# Side-chain changes in a minibinder against a Burkholderia fimbrial-type domain

This site on the fimbrial-type adhesion domain-containing protein from Burkholderia poses two chemical problems at once. Its exposed strand edges carry backbone amides and carbonyls that need hydrogen-bond partners, while the surface around them mixes nonpolar side chains with scattered charges. The starting design, an 81-residue minibinder, pairs its strands 4 and 6 with those edges. Any effect on binding described here is predicted by computation rather than measured, as are the structures.

Target sequence: MYRTSRPVTEIKGAAYIARDGRNGNCMVAKEPETSVPPLPIQIKVSAPDWNLGELPQGDATKTFTNSAEQLCFTYTGTAVGGKLFVINAGSANGVSGNRYRLKHVEDPTQTVPYKVTLDSGTAKLSLPNGSNTALALNSSGKTCFAPTFETSVGGRVKDGDYVDTLTFTVVTKT

Starting binder: EPVRYRIRLRPERLPDGTLRIIFDVEIDVENARFFLTITILQGDETYHFIFFPEGNRFRATVEVPDTEDLWLFWRIVQIPQ

A model of the two together, with the target as the first chain:
Amino acid sequence: MYRTSRPVTEIKGAAYIARDGRNGNCMVAKEPETSVPPLPIQIKVSAPDWNLGELPQGDATKTFTNSAEQLCFTYTGTAVGGKLFVINAGSANGVSGNRYRLKHVEDPTQTVPYKVTLDSGTAKLSLPNGSNTALALNSSGKTCFAPTFETSVGGRVKDGDYVDTLTFTVVTKT
Amino acid sequence: EPVRYRIRLRPERLPDGTLRIIFDVEIDVENARFFLTITILQGDETYHFIFFPEGNRFRATVEVPDTEDLWLFWRIVQIPQ
Repeated sequence: MYRTSRPVTEIKGAAYIARDGRNGNCMVAKEPETSVPPLPIQIKVSAPDWNLGELPQGDATKTFTNSAEQLCFTYTGTAVGGKLFVINAGSANGVSGNRYRLKHVEDPTQTVPYKVTLDSGTAKLSLPNGSNTALALNSSGKTCFAPTFETSVGGRVKDGDYVDTLTFTVVTKT
Repeated sequence: EPVRYRIRLRPERLPDGTLRIIFDVEIDVENARFFLTITILQGDETYHFIFFPEGNRFRATVEVPDTEDLWLFWRIVQIPQ
């Protein structure tokens, strides 16, 4: 489907996905035919590109404490009262042993395992969030986390640049 | 000038009881960064999936339990440079 719009500031839409068919064995995505329910709480995320710098061999940690380097969630503050949120992240390079991995940009067999601890000052959260630990969001409408990265560089890891990309998920009950 | 875009949404039922939803986006804007939020209402659950894709053509994949009908909302916002 092709659409046109004014200069892009926001593209949004909705779909209903039904278990269609006689016994609900098929999935059908369709445009809304009736009134769309109110849009649920919207959460906006901002995160910098975190540069860990030169990684020392063995185990190391790096914490980003500057406000410009924090992971921030923004939302309507009155909408989060009394609710808990499960925050997690998926990795472009996958998860193994409850850790993410940085991957060498030229040699995909070369990896550096890592994990992340997010600290809001009032709550800490481990990523990957394997236990589905829940936390409250600040009623002010913004919650920011200082990340701590913990890396383990093996003795025979190839020199070069290593990268990963995290995609965040937030789950709550309505 | 209007900006052209294409969005395709493809649900896929997996044998393990997971519903995978593949969300393909093409936006006719060069040298821009975007974020994508996919919000799913399913029963009394609300899922928010937040992506920071590269470029103007990308795919996001989300997975939820294959238990009931759902509403899916998307929001794509160009990130200021």

Each step alters the template, meaning the best design so far. Target residues are always identified as such, and all others belong to the binder.

## Step 1: V3H+E68N

V3, in the N-terminal loop, rests against target P7 and V8, while loop residue E68 only grazes target R19. Predicted binding is essentially unchanged, and the starting design remains the template.

H3 keeps the valine's partners, reaches target R6 and hydrogen-bonds to the backbone of target P7. Elsewhere, W74 picks up target V28. A hydrogen bond so near the chain end may do little more than replace one to water.

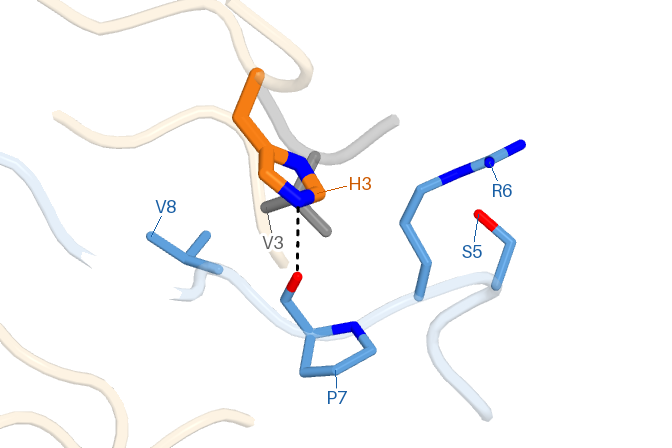
V3H beside target S5, R6, P7 and V8, with the old side chain in gray, the new one in orange and target residues in blue. Each close-up shows one of several predicted models, with close polar atoms joined by dashes; a bond that most other predictions lack is treated as absent in the text.

## Step 2: Y47F

Y47 sits on strand 4 and leans on target V171. Removing its hydroxyl leaves the design about level in the prediction, so the tyrosine stays. F47 meets the same valine, which suggests that the hydroxyl adds little.

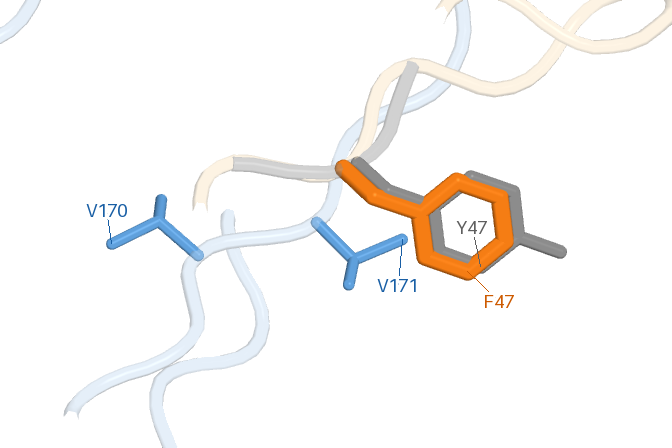
Y47F next to target V170 and V171.

## Step 3: V3E

An acidic side chain replaces the loop valine that touches target P7 and V8. The change is predicted neither to stabilize nor to destabilize the complex appreciably, and it is not kept.

E3 finds no lasting partner, while P11 gains contact with target C26. Since valine, histidine and glutamate fare alike, position 3 probably contributes little.

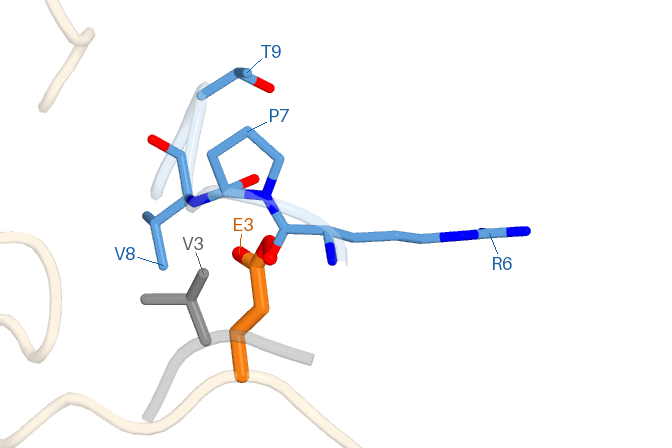
V3E with target R6, P7, V8 and T9, the old binder laid onto the new pose.

## Step 4: Y5F+W71F

Y5 on strand 1 contacts target I11, and W71 on strand 6 spans target A15, Y16, V36 and P37. The variant comes out behind in the prediction, and the template keeps both original residues.

The modelled pose is too uncertain for new contacts to be read. A phenyl ring may be too small to bridge the two target segments as the indole does, but the lost hydroxyl at position 5 could also be responsible.

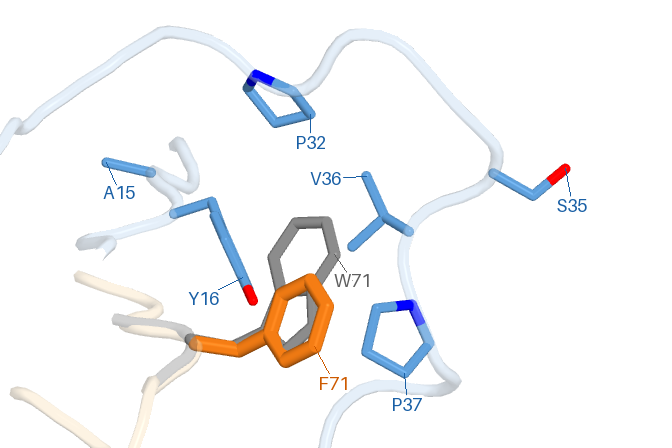
W71F with target A15, Y16, P32, S35, V36 and P37, the variant laid onto the earlier design's pose.

## Step 5: I7V+Y47R

I7 on strand 1 brushes target I11, and Y47 on strand 4 lies against target V171. Predicted binding is greatly improved, and this variant becomes the template.

V7 has no persistent target contact, and R47 still lies against target V171, presumably through its methylene groups. The only addition elsewhere puts D69 near the like charge of target D20. These contacts do not explain the gain, and neither change can be credited alone.

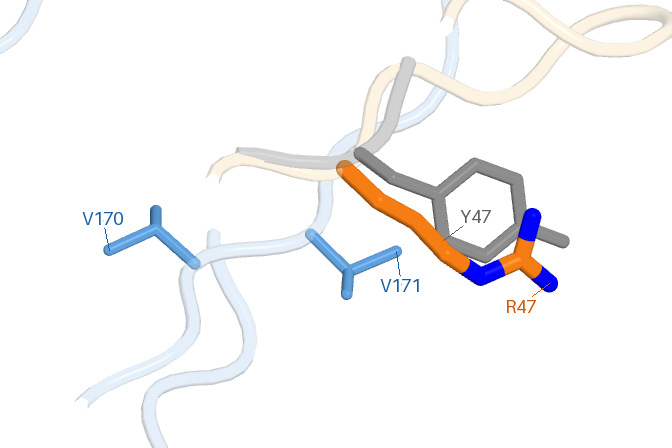
Y47R alongside target V170 and V171.

## Step 6: L19A+R33H

L19 on strand 2 makes marginal contact with target I17, as loop residue R33 does with target D49. The pair comes out roughly even with the template in the prediction and is set aside.

A19 settles against target M27, and H33 has no steady partner. L72 gains target I17, and D69 is no longer close to target D20. These small rearrangements may cancel, or may each matter little.

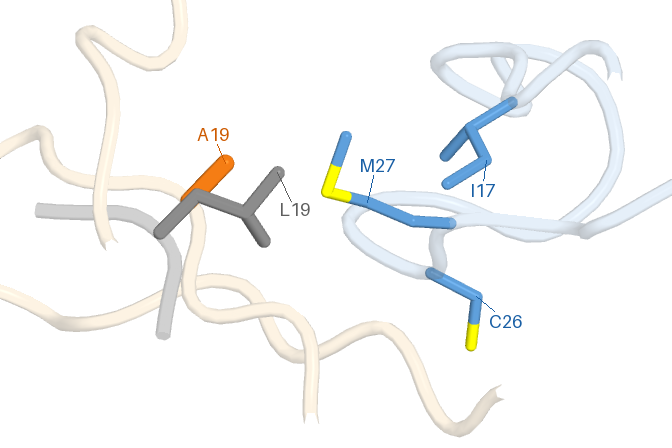
L19A near target I17, C26 and M27.

## Step 7: I50F

I50 on strand 4 touches target V45 and pairs its backbone with target F168. Phenylalanine here is predicted to stabilize the complex and is carried forward.

F50 keeps the backbone hydrogen bond and nestles among target I43, V45, F168, T169 and V170. The close approach of D69 to target D20 also disappears, although that happens in step 6 without a predicted benefit. The likelier explanation is that the larger ring fills nonpolar space between two target strands that isoleucine leaves partly empty.

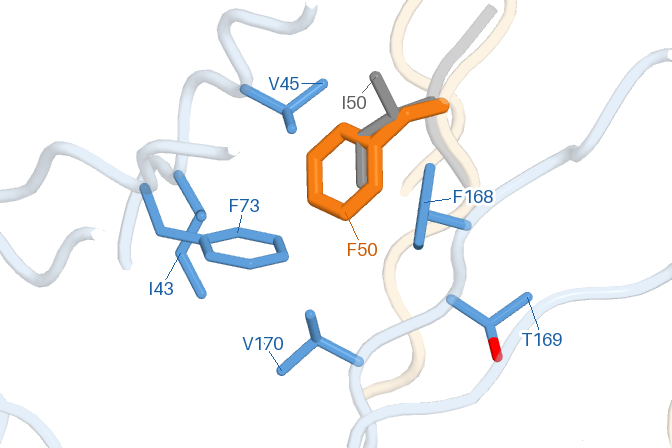
I50F among target I43, V45, F73, F168, T169 and V170.

## Step 8: D66L

Loop residue D66 holds target R19 through a salt bridge and a backbone hydrogen bond. With leucine, predicted binding stays about the same, so the template retains D66.

L66 lies against target R19 and C26, the backbone of T67 takes up hydrogen bonding to that arginine, and P11 loses target I17. Nonpolar contact seems to compensate for the lost charge pair.

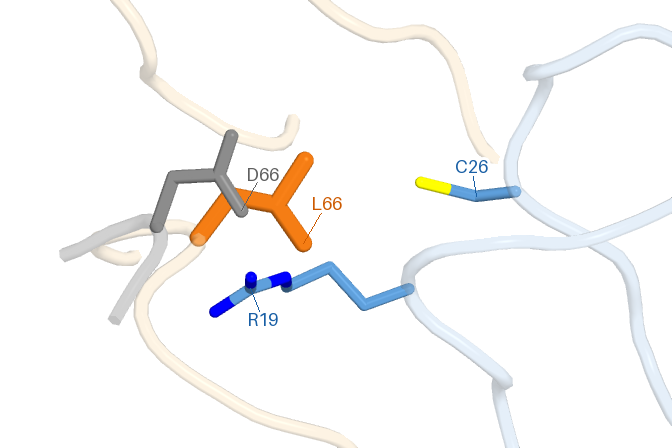
D66L beside target R19 and C26.

## Step 9: T46I+F73Y

T46 on strand 4 engages the target only through backbone pairing with target T172. The binder's F73, on strand 6, contacts target A14, P37, L39 and P40. This variant comes out ahead in the prediction and takes over as the template.

I46 preserves the pairing and adds contact with target P40, I41 and T174. Y73 sits against target A14, V36 and L39 and hydrogen-bonds to the backbone of target P37. Elsewhere, R13 bonds to the backbone of target A18, and R33 forms a salt bridge with target D49. T39 shifts from target P40 to target L39, L41 loses target P40, and F35 loses target K44.

Isoleucine plausibly buries more nonpolar surface, while the tyrosine hydroxyl can satisfy a carbonyl in a proline-rich loop that is short of backbone donors. Either change, or both, could account for the gain.

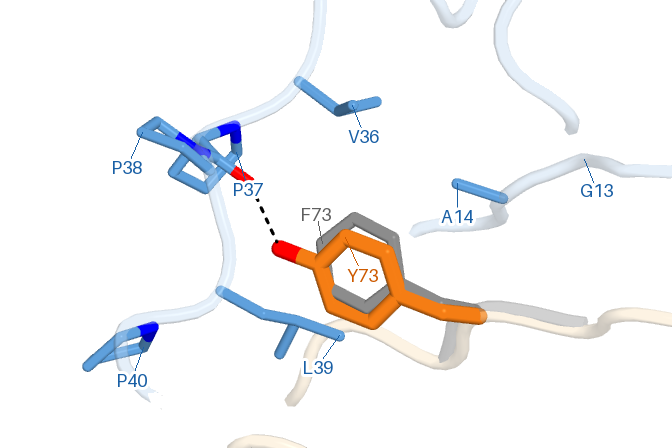
F73Y with target G13, A14, V36, P37, P38, L39 and P40.

## Step 10: P11D+F51W

P11 on strand 1 rests on target I17 and C26, and F51 on strand 4 on target T167. The prediction shows no real change in binding, and neither replacement is adopted.

D11 only skims target I17, R22 and C26, while E45 gains packing against target K173. W51 has the same partner as the phenylalanine. Neighboring side chains on a strand point opposite ways, so position 51 probably cannot reach the space that F50 fills.

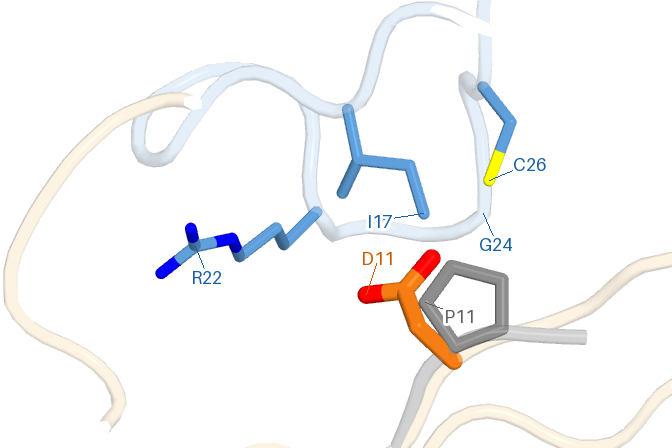
P11D near target I17, R22, G24 and C26.

## Step 11: P2T+W74Y

P2, in the N-terminal loop, has no stable target contact in the template. W74 on strand 6 covers target I11, K12, G13 and A14 and pairs its backbone with that glycine. Predicted binding is effectively unchanged, and the template stands.

T2 lightly touches target T4, S5 and R6. Y74 keeps the backbone bond but covers only target K12 and G13. L9 loses target C26, and R13 gives up its bond to target A18 and its packing on target R19, whose like charge is now close. The full reach of the indole appears dispensable while the strands stay paired.

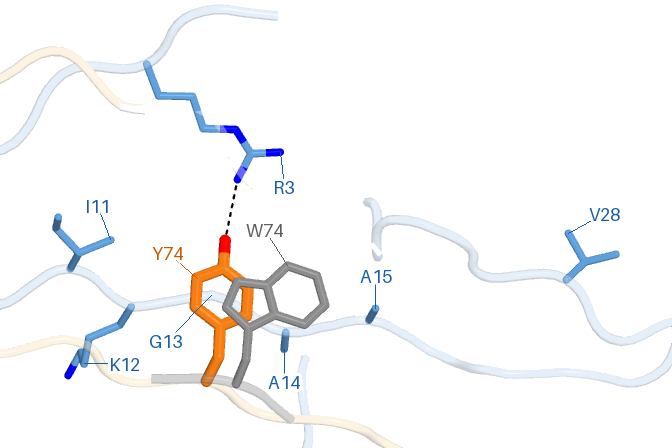
W74Y with target R3, I11, K12, G13, A14, A15 and V28.

## Step 12: L70F+Q78R

At opposite ends of strand 6, L70 meets target I17 through both side chain and backbone, and Q78 just reaches target P7 and V8. The variant comes out neither clearly ahead nor behind in the prediction and is dropped.

F70 reproduces the leucine's contacts, and R78 lies against target T9 and pairs with its backbone. Meanwhile, R13 loses its bond to target A18, and W74 loses target I11. Those losses may offset the longer pairing.

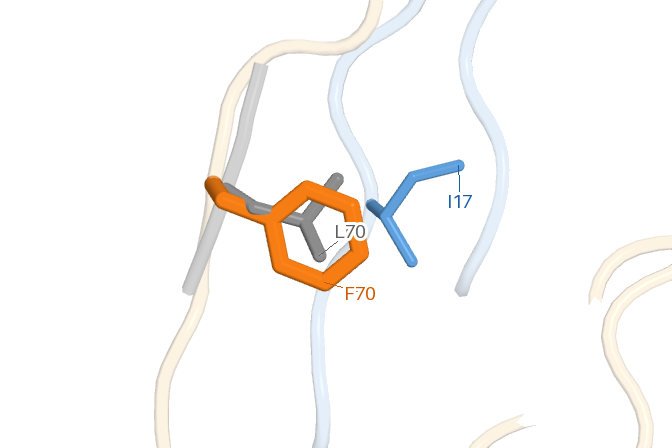
L70F next to target I17.

## Step 13: E1W

E1, at the tip of the N-terminal loop, has no consistent contact with the target. Tryptophan leaves predicted binding much as it was and is not retained. W1 finds no steady partner either, probably because the chain end is too mobile to bury the ring.

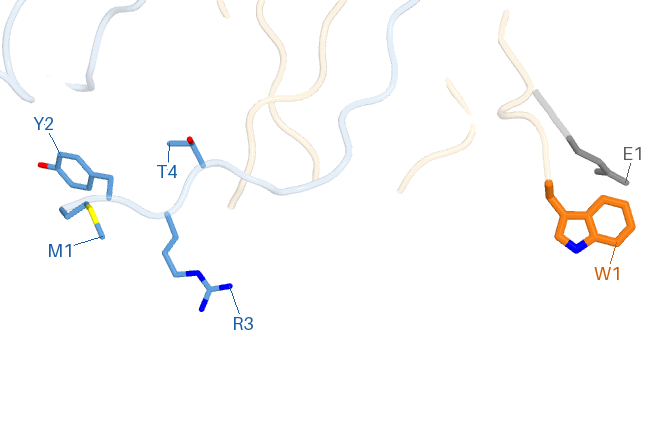
E1W with target M1, Y2, R3 and T4.

## Step 14: E1Q

The same unengaged glutamate becomes its neutral amide. The complex is predicted to be about as stable as before, so E1 remains. Q1 also stays free of lasting contacts, suggesting that neither side-chain charge nor size matters much here.

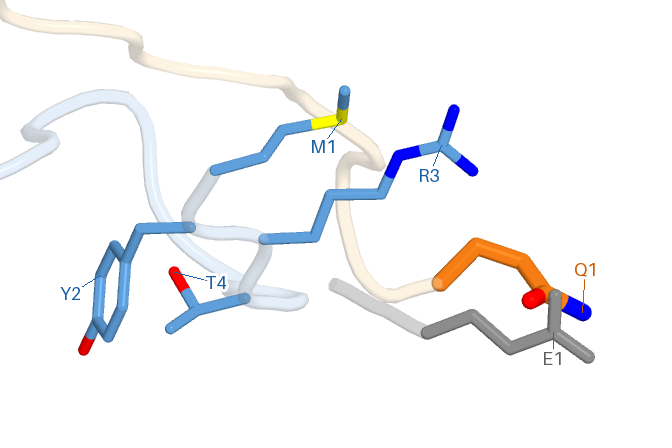
E1Q with target M1, Y2, R3 and T4.

## Step 15: Y73W+V77S

On strand 6, Y73 contacts target A14, V36 and L39 and bonds to the backbone of target P37, while V77 grazes target T9 and E10. The prediction puts this variant about level with the template, which is kept.

W73 retains the hydrogen bond and adds packing against target P37, P38 and P40, and S77 just brushes target E10. L41, E45 and I46 gain packing on target P40, K173 and T172, respectively. However, H48 loses its bonds to the backbone of target I41 and I43, and W74 loses target A14. The indole NH can apparently stand in for the hydroxyl, but the extra bulk may cost nearby contacts as much as it adds.

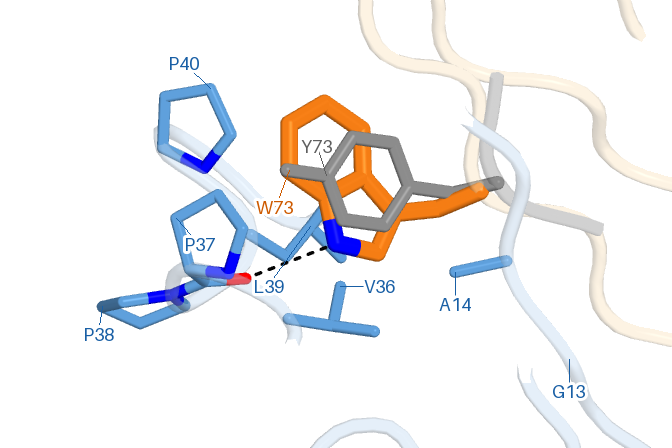
Y73W with target G13, A14, V36, P37, P38, L39 and P40.

## I7V+T46I+Y47R+I50F+F73Y

The best design overall is the template from step 9, which also carries the changes from steps 5 and 7. It comes out far ahead of the starting design in the prediction, and its interface is modelled with confidence.

Final binder: EPVRYRVRLRPERLPDGTLRIIFDVEIDVENARFFLTITILQGDEIRHFFFFPEGNRFRATVEVPDTEDLWLYWRIVQIPQ

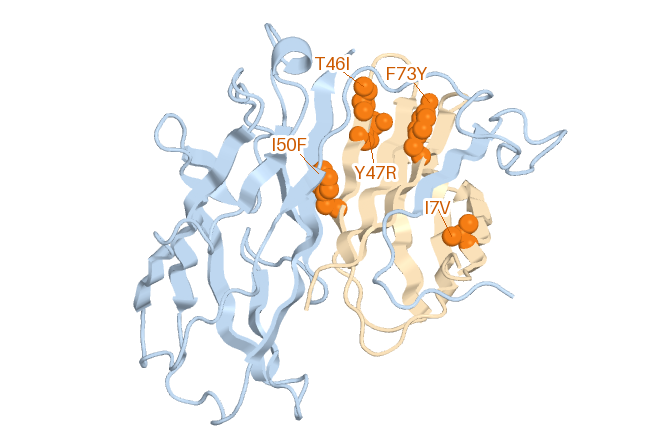
The whole final complex, with the target in pale blue, the binder in pale orange and side chains that differ from the start as orange spheres.

## What this target wants from a binder

The predictions favor a binder that pairs with both strand edges. Positions 46, 48 and 50 bond to the backbone of target T172, V170 and F168, and positions 70, 72, 74 and 76 to that of target I17, A15, G13 and I11.

Among side chains, the clearest preference is for an aromatic ring at position 50, against the nonpolar patch around target I43, V45 and F168. Isoleucine at 46 is favored together with an aromatic hydrogen-bond donor at 73 that reaches the backbone of target P37. Valine at 7 and arginine at 47 are best kept as a pair, since their large predicted benefit is neither separated nor explained.

The change to avoid is Y5F+W71F, which reduces predicted binding, so tyrosine at 5 and a broad indole at 71 are the safer choices. The predictions offer little reward for reworking positions 1 to 3, or for the variants with larger side chains at 51 and 70, where the added bulk reaches no new target residue.